The target was a PTS EIIB type-3 domain-containing protein from Erysipelotrichales.

Target sequence (residues named without a prefix): MKILLVCAGGLSSSIVMKKVRKYGEEIGEDIVIEAVGVADCEEEAQKGYDCVLTAPQVRNRFKELQKMVSIPIEAMAPQDYAIGNAKNIVALAKKISAGKA

Starting antibody Fv (heavy chain H: and light chain L:, each numbered sequentially): VH: QVHLVQSGSELKKPGASVKVSCKASGYLSTIYHIKWVRQAPGQGLEWMGWINVRNDNTAYAQGFTGRFVFSLDTSVDTAFLEISSLKTEDTGIYYCATRAPISPSGRGGDGDVPAVWGRGTLVTVSS VL: QSVLTQPPSASGTPGQSVNISCSGSSSNIGKFVVYWYQQLPGTAPKLLIYRDNKRPSGVPDRFSGSKSDTSASLAISGLRSEDEADYYCATFGGKNGALLFGGGTKLTVL

Predicted complex (target, then binder):
């Protein structure tokens, strides 16, 4: 599972990514997560990610981001991002990556 | 399924311009980027860049930021590559390509890489 | 010179196996998935392998991919004359998100 996190930058994304990687280790799954800003999203999303998750801080640009990426994309719940709820974040990534409506 | 139909071969002199077309047909709802790839005679594949058919954003690889222009005419589902001030070194086959259509099985994580290719347009530049 | 290094040629006889190598770095193969393209003479490239070792529908299982560290390999078993083609590895890691292609390997089936 390879996740692209789109965020405004800052320390919150680093904390979320660390928690998601640790959760992957705890459940015995190879979970890769990387972060970019909106400006780099279109280019980075082409590089073999399973899905894109957007941070709450970039919610006003979600429709724009949807036009940029051909892979599944979804906004994270603000609570999950704020506390770094890795279980819920990974569950969301798996849900949208399955390609089911 | 998606099909890409490219325009016919071109014979040009140095200094002229050429415009190669790439018409998309079929299941276009999952198409975002049209990629362009050059192949000089007897040489390998060379990435040129892409244009996004949803927002007109472009990216050009190093070496293709000057005389090479990607464009769209969405009224006829066609992407274009224009090369100005042609040089003999521009001789080659120019391919357009796009990702595989996203299947119901959810294999969208395969990356946005060339999977469906046009047959290529030979551009020959000679005095 | 290609950032991804492939042998310029390879050969085998019908029924044999061959491997085509692709050497890169930690900034490309070491970080991103590898793709392989087959280009038959006079035709457009065809996606042969994606995500290091997976085959698109319609690609025979005698084609297989592998990756270790900063290198990738395409294995072709049970060679047939129709496998005579150019083979390119590809991955990300280029400037401006460019897809990097290897220099290509010309496979001859004798």
């Amino acid at each position: 599972m390879k996740i692209l996190l789109v965020c405004a930058g800052g320390l919150s994304s680093s904390i979320v990514m660390k928690k998601v990687r640790k959760y992957g280790e705890e459940i015995g799954e190879d979970i890769v997560i990387e972060a970019v800003g909106v400006a780099d999203c279109e280019e980075e999303a082409q590089k073999g990610y399973d899905c894109v998750l957007t941070a709450p801080q970039v919610r006003n640009r979600f429709k724009e981001l949807q036009k940029m990426v051909s892979i599944p994309i979804e906004a994270m719940a603000p609570q999950d991002y704020a506390i770094g709820n890795a279980k819920n974040i990974v569950a969301l990534a798996k849900k949208i990556s399955a390609g089911k409506a | 399924q998606v099909h890409l139909v490219q325009s016919g071969s071109e014979l040009k002199k140095p200094g002229a311009s050429v415009k190669v077309s790439c018409k998309a047909s079929g299941y276009l709802s999952t198409i975002y980027h049209i990629k362009w790839v050059r192949q000089a005679p007897g040489q390998g594949l060379e990435w040129m860049g892409w244009i996004n058919v949803r927002n007109d954003n472009t990216a050009y690889a190093q070496g293709f930021t000057g005389r090479f222009v990607f464009s769209l005419d969405t009224s006829v589902d066609t992407a274009f590559l224009e090369i100005s001030s042609l040089k003999t070194e521009d001789t080659g086959i120019y391919y357009c390509a796009t990702r595989a259509p996203i299947s119901p099985s959810g294999r969208g994580g395969d990356g946005d890489v060339p999977a469906v290719w046009g047959r290529g347009t030979l551009v020959t530049v000679s005095s | 010179q290609s950032v991804l290094t492939q042998p310029p040629s390879a050969s085998g006889t019908p029924g044999q196996s061959v491997n085509i190598s692709c050497s890169g770095s930690s900034s490309n193969i070491g970080k991103f998935v590898v793709y392989w393209y087959q280009q038959l003479p006079g035709t457009a490239p065809k996606l042969l392998i994606y995500r290091d070792n997976k085959r698109p529908s319609g690609v025979p299982d005698r084609f297989s991919g592998s990756k270790s560290d900063t290198s990738a390999s395409l294995a072709i078993s049970g060679l047939r004359s129709e496998d005579e083609a150019d083979y390119y590895c590809a991955t990300f890691g280029g400037k401006n998100g460019a897809l990097l292609f290897g220099g290509g390997t010309k496979l001859t089936v004798l």

All structures and effects described here were predicted by computation, and none was measured in the laboratory.

The first design, H:R99G+H:G111H+L:N96D, greatly underperformed the starting baseline in silico. In CDR-H3, H:Arg99 had rested against the target's Ser70 and hydrogen-bonded to its backbone and side chain, whereas H:Gly111 had no stable partner and L:Asn96 only grazed Glu43. Glycine cannot replace an arginine's side-chain contacts, a plausible cause, but the variant had no reliable pose in which to check this.

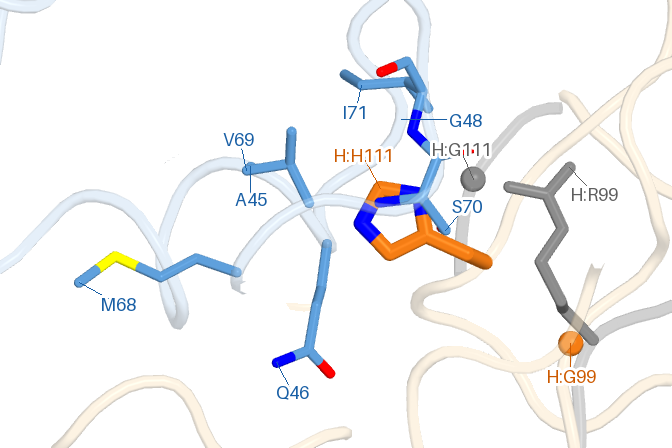
H:R99G+H:G111H overlaid on the baseline pose near Gln46 and Ser70, with old side chains gray, new ones orange and target residues blue. Only one of the repeated predictions is pictured each time, with dashes for its possible hydrogen bonds; some don't hold up in repeat predictions, and the text doesn't count them.

Predicted affinity was lower than the baseline's for H:Y32L+H:N55T+L:F92G. H:Tyr32 in CDR-H1 had lain across Lys67, Val69 and Ser70, and L:Phe92 in CDR-L3 against Gln46 and Lys47, while H:Asn55 in CDR-H2 made only glancing contact. No dependable complex emerged. Aromatic rings offer broad surfaces to the hydrocarbon part of a lysine, so removing both may have cost packing.

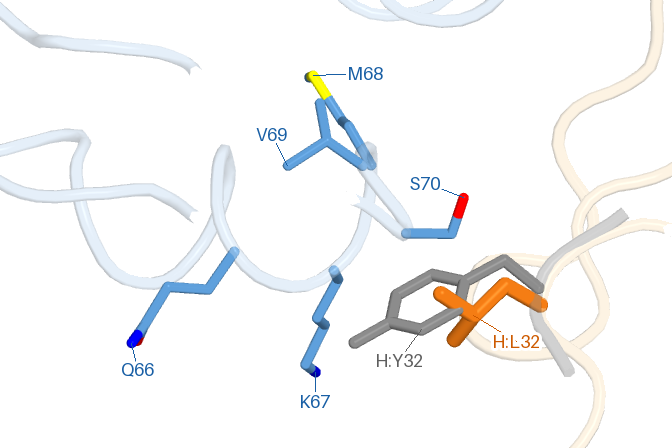
H:Y32L placed on the baseline pose beside Lys67, Val69 and Ser70.

H:W50S+H:R99T+H:S105W underperformed in silico. It removed the CDR-H2 tryptophan that covered Glu42 and Gln46, shortened the residue reaching Ser70, and added bulk where H:Ser105 in CDR-H3 had brushed Ala98. Any of these could have mattered, and the variant could not be placed with confidence.

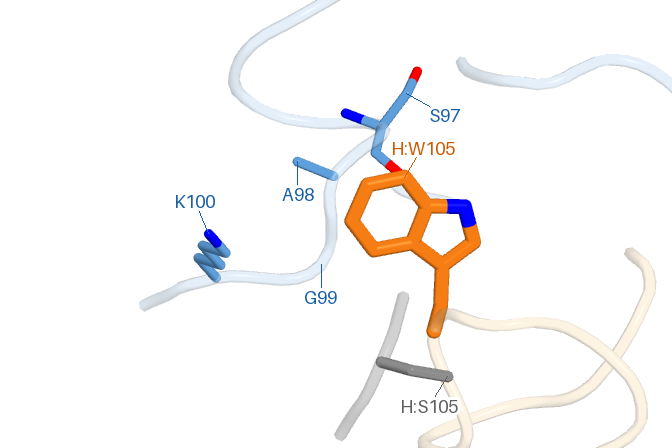
H:S105W superimposed on the baseline pose near Ala98, Gly99 and Lys100.

With H:R54H+L:R51Y, predicted affinity was far lower. H:Arg54 in CDR-H2 had leaned on Lys67, and L:Arg51 in CDR-L2 had formed a salt bridge with Asp50 and a hydrogen bond to the Gly48 backbone. Tyrosine lacks arginine's charge and histidine its reach, but the new pose was uncertain and neither substitution could be singled out.

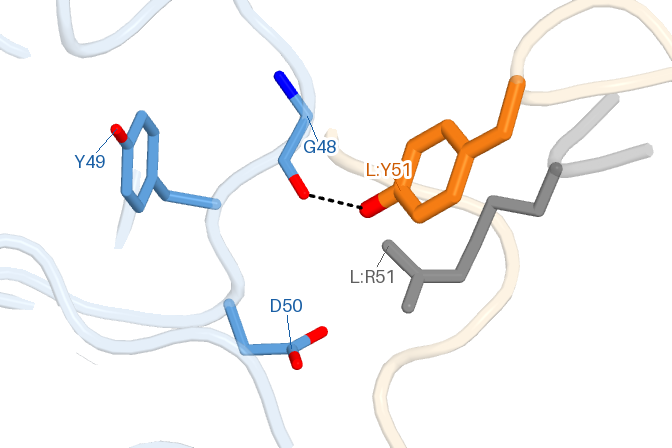
L:R51Y with the target's Gly48, Tyr49 and Asp50.

H:R99I+H:G106D underperformed the baseline by a wide margin in silico. Isoleucine's side chain could not supply the hydrogen bonds that H:Arg99 had donated to Ser70. Aspartate also brought charge and reduced flexibility to a CDR-H3 position that had skimmed Ala98 and Gly99. Without a trustworthy pose, both explanations remained inferences.

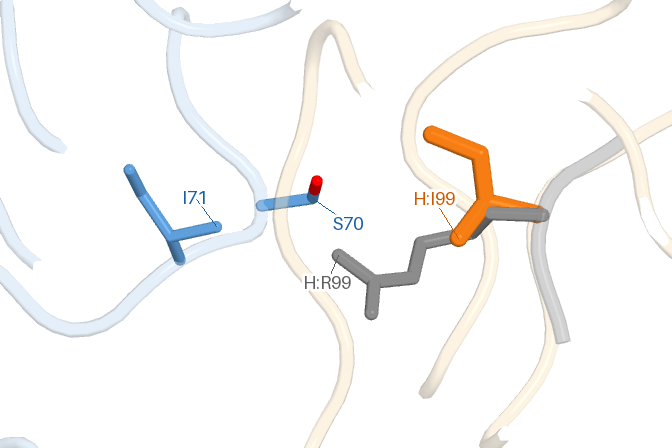
H:R99I on the baseline pose, next to Ser70 and Ile71.

The design H:N52T+L:K31N had much lower predicted affinity. H:Asn52 in CDR-H2 had linked two target helices by hydrogen-bonding to Glu42 and the Lys67 backbone, while L:Lys31 in CDR-L1 scarcely reached Lys2. The shorter, branched threonine may have been unable to span the same gap as an amide, although no reliable structure was obtained.

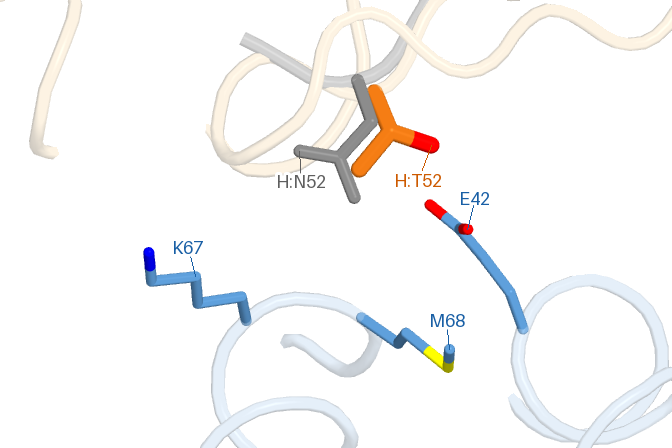
H:N52T overlaid on the baseline pose among Glu42, Lys67 and Met68.

In silico, H:Y32I+L:G97R strongly underperformed. A branched aliphatic group replaced the ring lying on Lys67, Val69 and Ser70, and a long cation appeared where the backbone of L:Gly97 in CDR-L3 had bonded to Glu43. Arginine near a glutamate can look attractive, but it also needs room. Crowding or lost packing could have been responsible, and the binding mode was left unresolved.

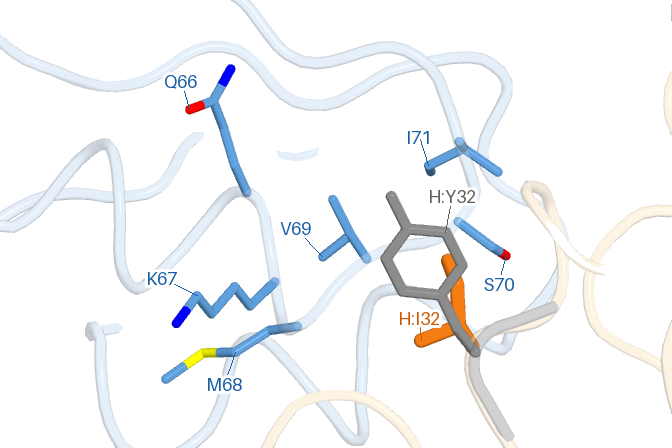
H:Y32I set on the baseline pose along the target stretch from Gln66 to Ile71.

H:K35R+H:N55D+L:G97N gave a far lower predicted affinity. H:Lys35 in CDR-H1 had hydrogen-bonded to Gln46, a geometry that the larger arginine might not have preserved. H:Asp55 introduced negative charge near Glu42, and L:Asn97 added bulk at the backbone contact with Glu43. No credible pose was available to distinguish these possibilities.

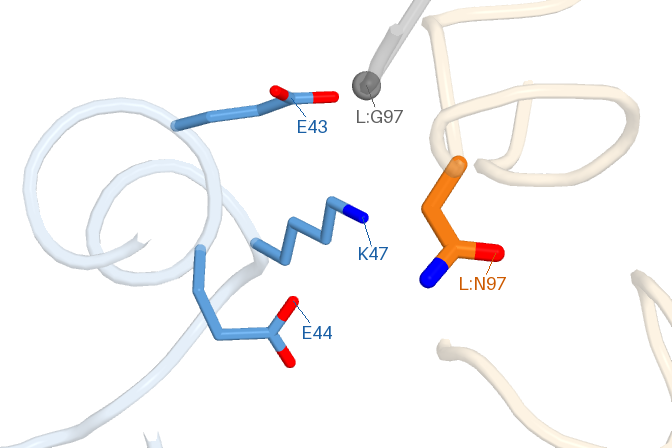
L:G97N laid over the baseline pose near Glu43, Glu44 and Lys47.

Predicted affinity was lower with H:K35L+H:G109R. Leucine gave up the amino group that had bonded to Gln46, and arginine replaced a CDR-H3 glycine with no persistent target contact. The variant's placement was uncertain, so the lost bond and a less flexible loop were both only possible causes.

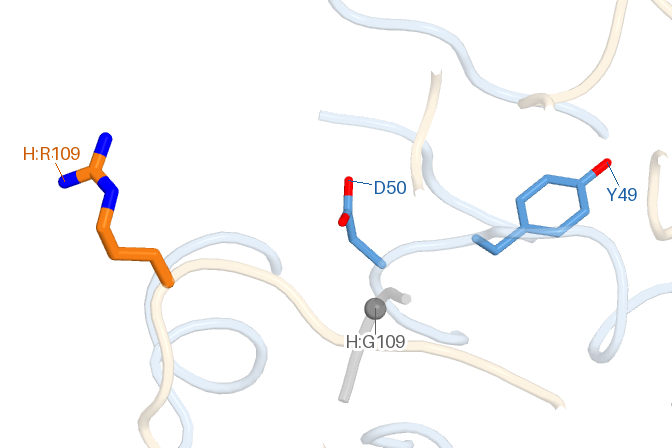
H:G109R on the baseline pose beside Tyr49 and Asp50.

H:Y32S+H:H33K underperformed heavily in silico, leaving the starting design as the baseline. These CDR-H1 neighbors had served different patches: the tyrosine covered Lys67, Val69 and Ser70, while the histidine bonded to Glu42 and sat against both Glu42 and Gln46. Lysine's positive charge apparently could not make up for losing both rings, though no firm pose was found.

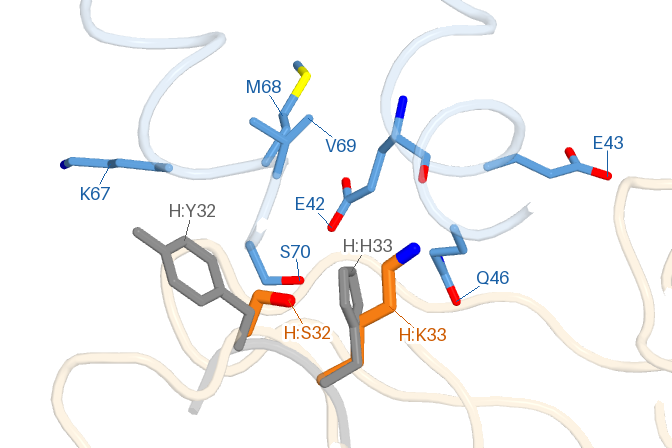
H:Y32S+H:H33K superimposed on the baseline pose with Glu42, Gln46, Lys67 and Ser70.

L:R51K+L:G97S outperformed the start in silico and became the baseline. L:Lys51 kept the salt bridge to Asp50 but not the bond to the Gly48 backbone. L:Ser97 retained its backbone bond to Glu43 and added a hydrogen bond to that residue's main chain, and the backbone of neighboring L:Asn96 now bonded to Glu43 too. A small hydroxyl side chain may have fitted where arginine and asparagine had not, although none was tested alone.

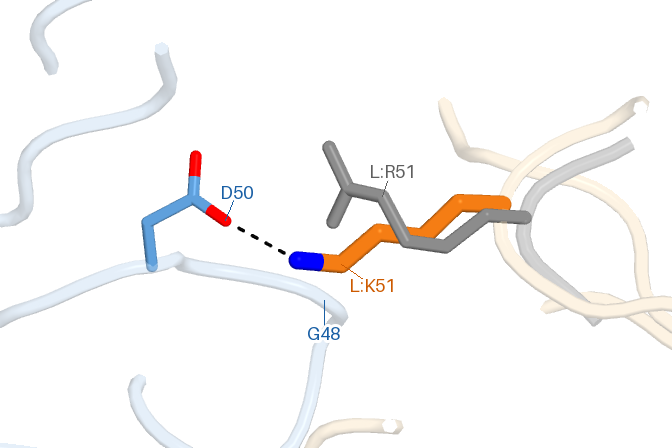
L:R51K beside the target's Gly48 and Asp50.

Adding H:R54K+H:I102E+H:P104S gave higher predicted affinity, and all three substitutions were carried forward. H:Lys54 rested on Lys67 as arginine had. In CDR-H3, H:Glu102 only grazed Ala101, against which isoleucine had packed, and position 104 had no stable target contact before or after. H:Arg99 gained packing on Ser70 but lost its bond to that residue's backbone, and H:Tyr32 lost a bond to the Gln66 backbone. These contacts did not explain the improvement.

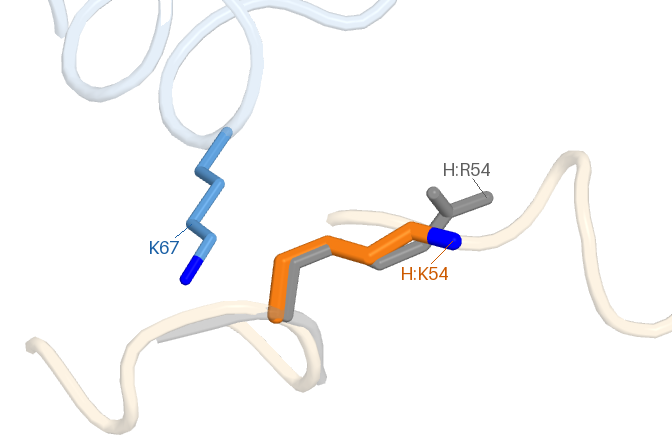
H:R54K next to the target's Lys67.

L:K51R+L:N96S outperformed that baseline in silico and replaced it. The restored L:Arg51 made no lasting contact, whereas lysine had touched Gly48 and paired with Asp50, so this salt bridge appeared dispensable. With serine at L:96, the backbone hydrogen bond moved from Glu43 to Lys47, which the backbone of L:Lys95 also engaged. H:Asn55 gained packing on Lys67, while L:Phe92 lost it on Gln46. Backbone carbonyls suit a lysine's amino group, so a better fit of CDR-L3 around Lys47 was one plausible reason for the gain.

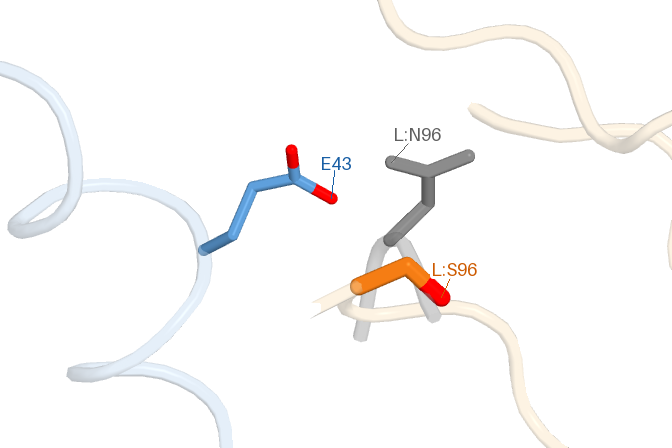
L:N96S shown with the target's Glu43.

For H:G106N+H:R107M+H:D112E, all in CDR-H3, predicted affinity was lower, and the baseline stood. H:Asp112 had packed against Gln46 and shared a backbone-to-backbone hydrogen bond with it. The longer glutamate kept the packing and bonded to Ser70, but lost the main-chain link. Position 106 lost a faint contact with Lys100, and position 107 remained without a steady partner. The salt bridge from L:Arg51 to Asp50 returned, showing that new contacts need not mean a better design.

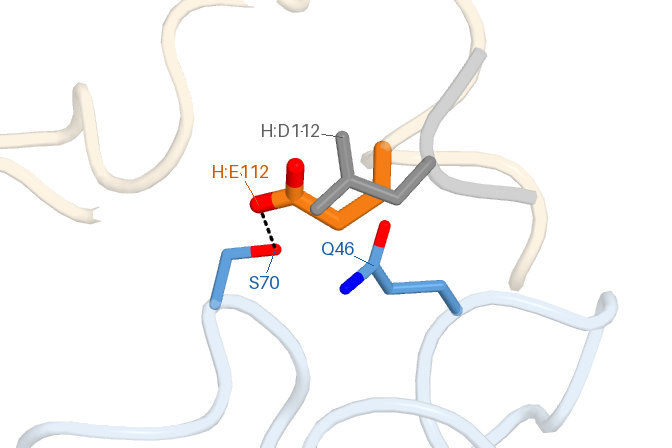
H:D112E with the target's Gln46 and Ser70.

H:G108M+H:G109R greatly underperformed in silico. In this baseline, H:Gly108 lay lightly against Tyr49 and Asp50, and the backbone of H:Gly109 bonded to that of Tyr49. Glycine allows close approach and unusual backbone angles, so large side chains may have disrupted this part of CDR-H3. The variant yielded no reliable pose to confirm it.

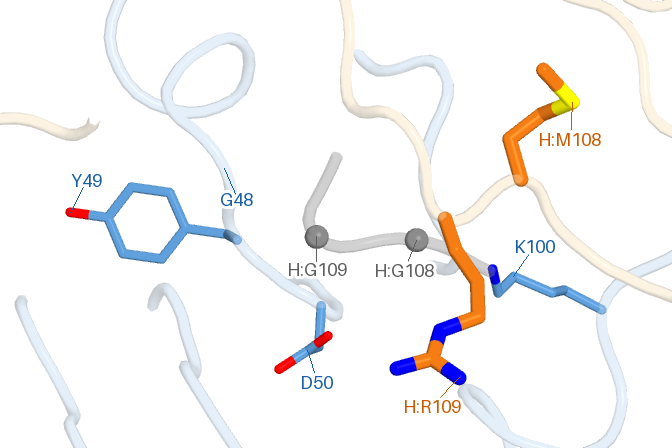
H:G108M+H:G109R overlaid on the baseline pose near Gly48, Tyr49, Asp50 and Lys100.

Predicted affinity was much lower for H:G109Y+H:D112N. The main-chain bonds to Tyr49 and Gln46 both disappeared as the pose shifted. H:Tyr109 merely brushed the target's Asp50 and Ser97, while H:Asn112 bonded to Ser70 and rested on Ile71. L:Arg51 gained a bond to the Gly48 backbone, but H:His33 lost its bond to Gln46 and H:Arg99 its packing on Ser70. The replaced residues seemed to have helped align the wider interface.

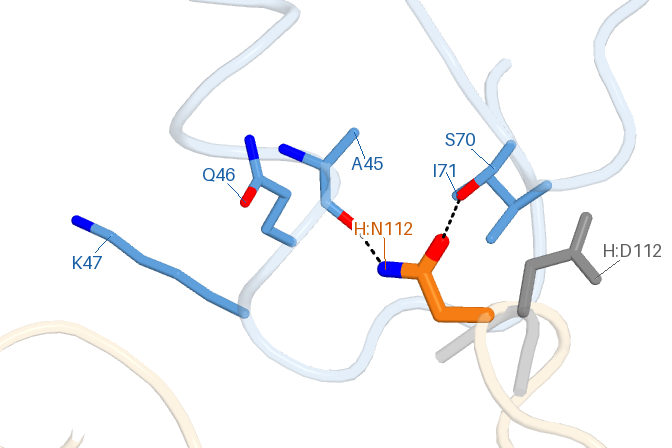
H:D112N near Gln46, Ser70 and Ile71, with the baseline binder laid onto the new pose.

H:G111N+H:D112G underperformed the baseline severely in silico. The antibody adopted a different pose. Where H:Gly111 had skimmed Gln46 and Gly48, asparagine bonded through its backbone to Gln46 and the Met68 main chain and lay against Ser70. H:Gly112 made only slight contact with Glu42, Gln46 and Met68. Although the lost bond from H:Asp112 to Gln46 joined backbone atoms, the aspartate side chain may have helped position them.

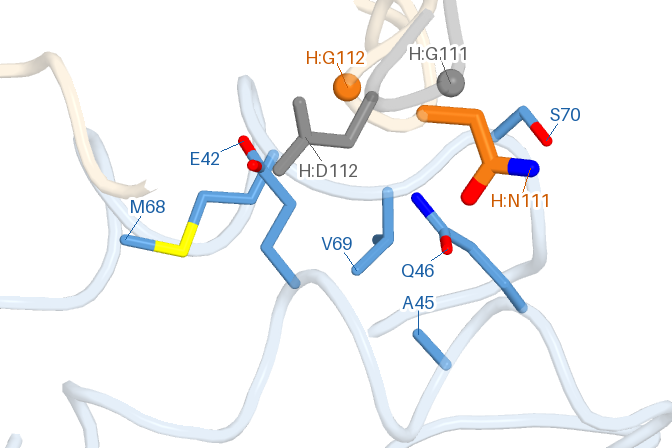
H:G111N+H:D112G among Glu42, Gln46, Met68 and Ser70, with the baseline binder superimposed on the new pose.

The design H:R99K+H:D112T+L:S96A had far lower predicted affinity and was not kept. It altered the residue resting on Ser70, the one paired with the Gln46 backbone, and one whose backbone bonded to Lys47. Lysine preserved charge but not arginine's flat end group, and branched threonine might have reshaped CDR-H3. With no dependable pose, the cause stayed open.

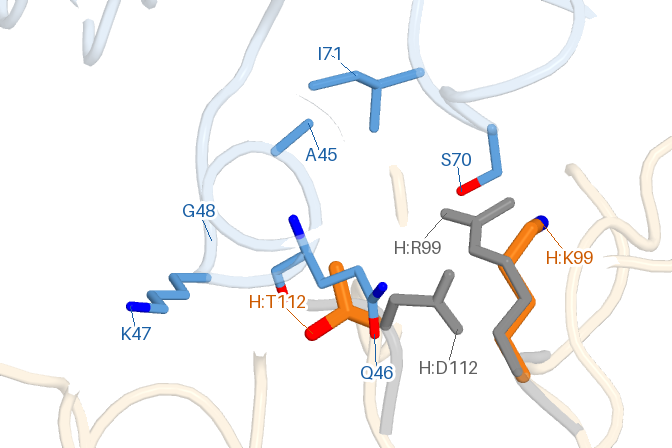
H:R99K+H:D112T placed on the baseline pose near Gln46, Lys47 and Ser70.

The best design overall carried H:R54K+H:I102E+H:P104S+L:N96S+L:G97S, with L:51 back at its original arginine. It far outperformed the start in silico, and its interface was predicted with confidence.

Final sequence: VH: QVHLVQSGSELKKPGASVKVSCKASGYLSTIYHIKWVRQAPGQGLEWMGWINVKNDNTAYAQGFTGRFVFSLDTSVDTAFLEISSLKTEDTGIYYCATRAPESSSGRGGDGDVPAVWGRGTLVTVSS VL: QSVLTQPPSASGTPGQSVNISCSGSSSNIGKFVVYWYQQLPGTAPKLLIYRDNKRPSGVPDRFSGSKSDTSASLAISGLRSEDEADYYCATFGGKSSALLFGGGTKLTVL

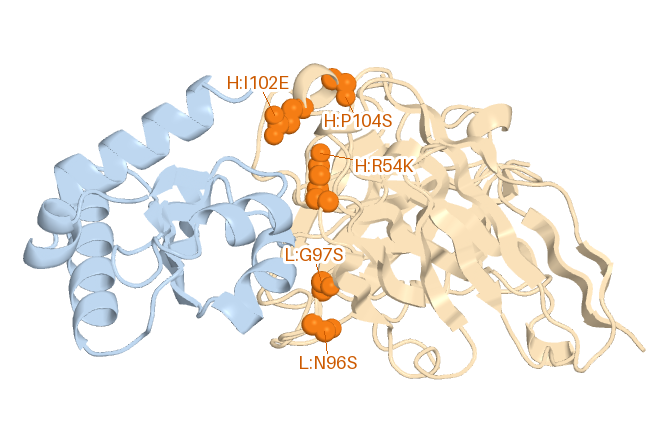
The whole final complex, with the target pale blue, the binder pale orange and side chains that differ from the start as orange spheres.

Taken together, the predictions favored a binder that surrounded Glu42 with hydrogen-bond donors (H:His33, H:Asn52 and H:Asn57), with the histidine also reaching Gln46. They favored aromatic packing from H:Trp50 on Glu42, from H:Tyr32 on Lys67, Val69 and Ser70, and from L:Phe32 and L:Phe92 on Lys47. In CDR-H3, the preferred residues were H:Arg99 against Ser70, and H:Gly109 and H:Asp112 pairing with the backbones of Tyr49 and Gln46. In CDR-L3, small serines at L:96 and L:97 accompanied a network of mostly backbone bonds to Lys47 and Glu43. Either arginine or lysine was compatible at H:54 and L:51, and a salt bridge to Asp50 was not required.

Because substitutions always came in groups, these preferences remained inferences. Within that limit, the predictions argued against removing the interface's aromatic rings, replacing H:Lys35, H:Asn52, H:Arg99 or H:Asp112, enlarging the CDR-H3 glycines, or putting a side chain larger than serine at L:97.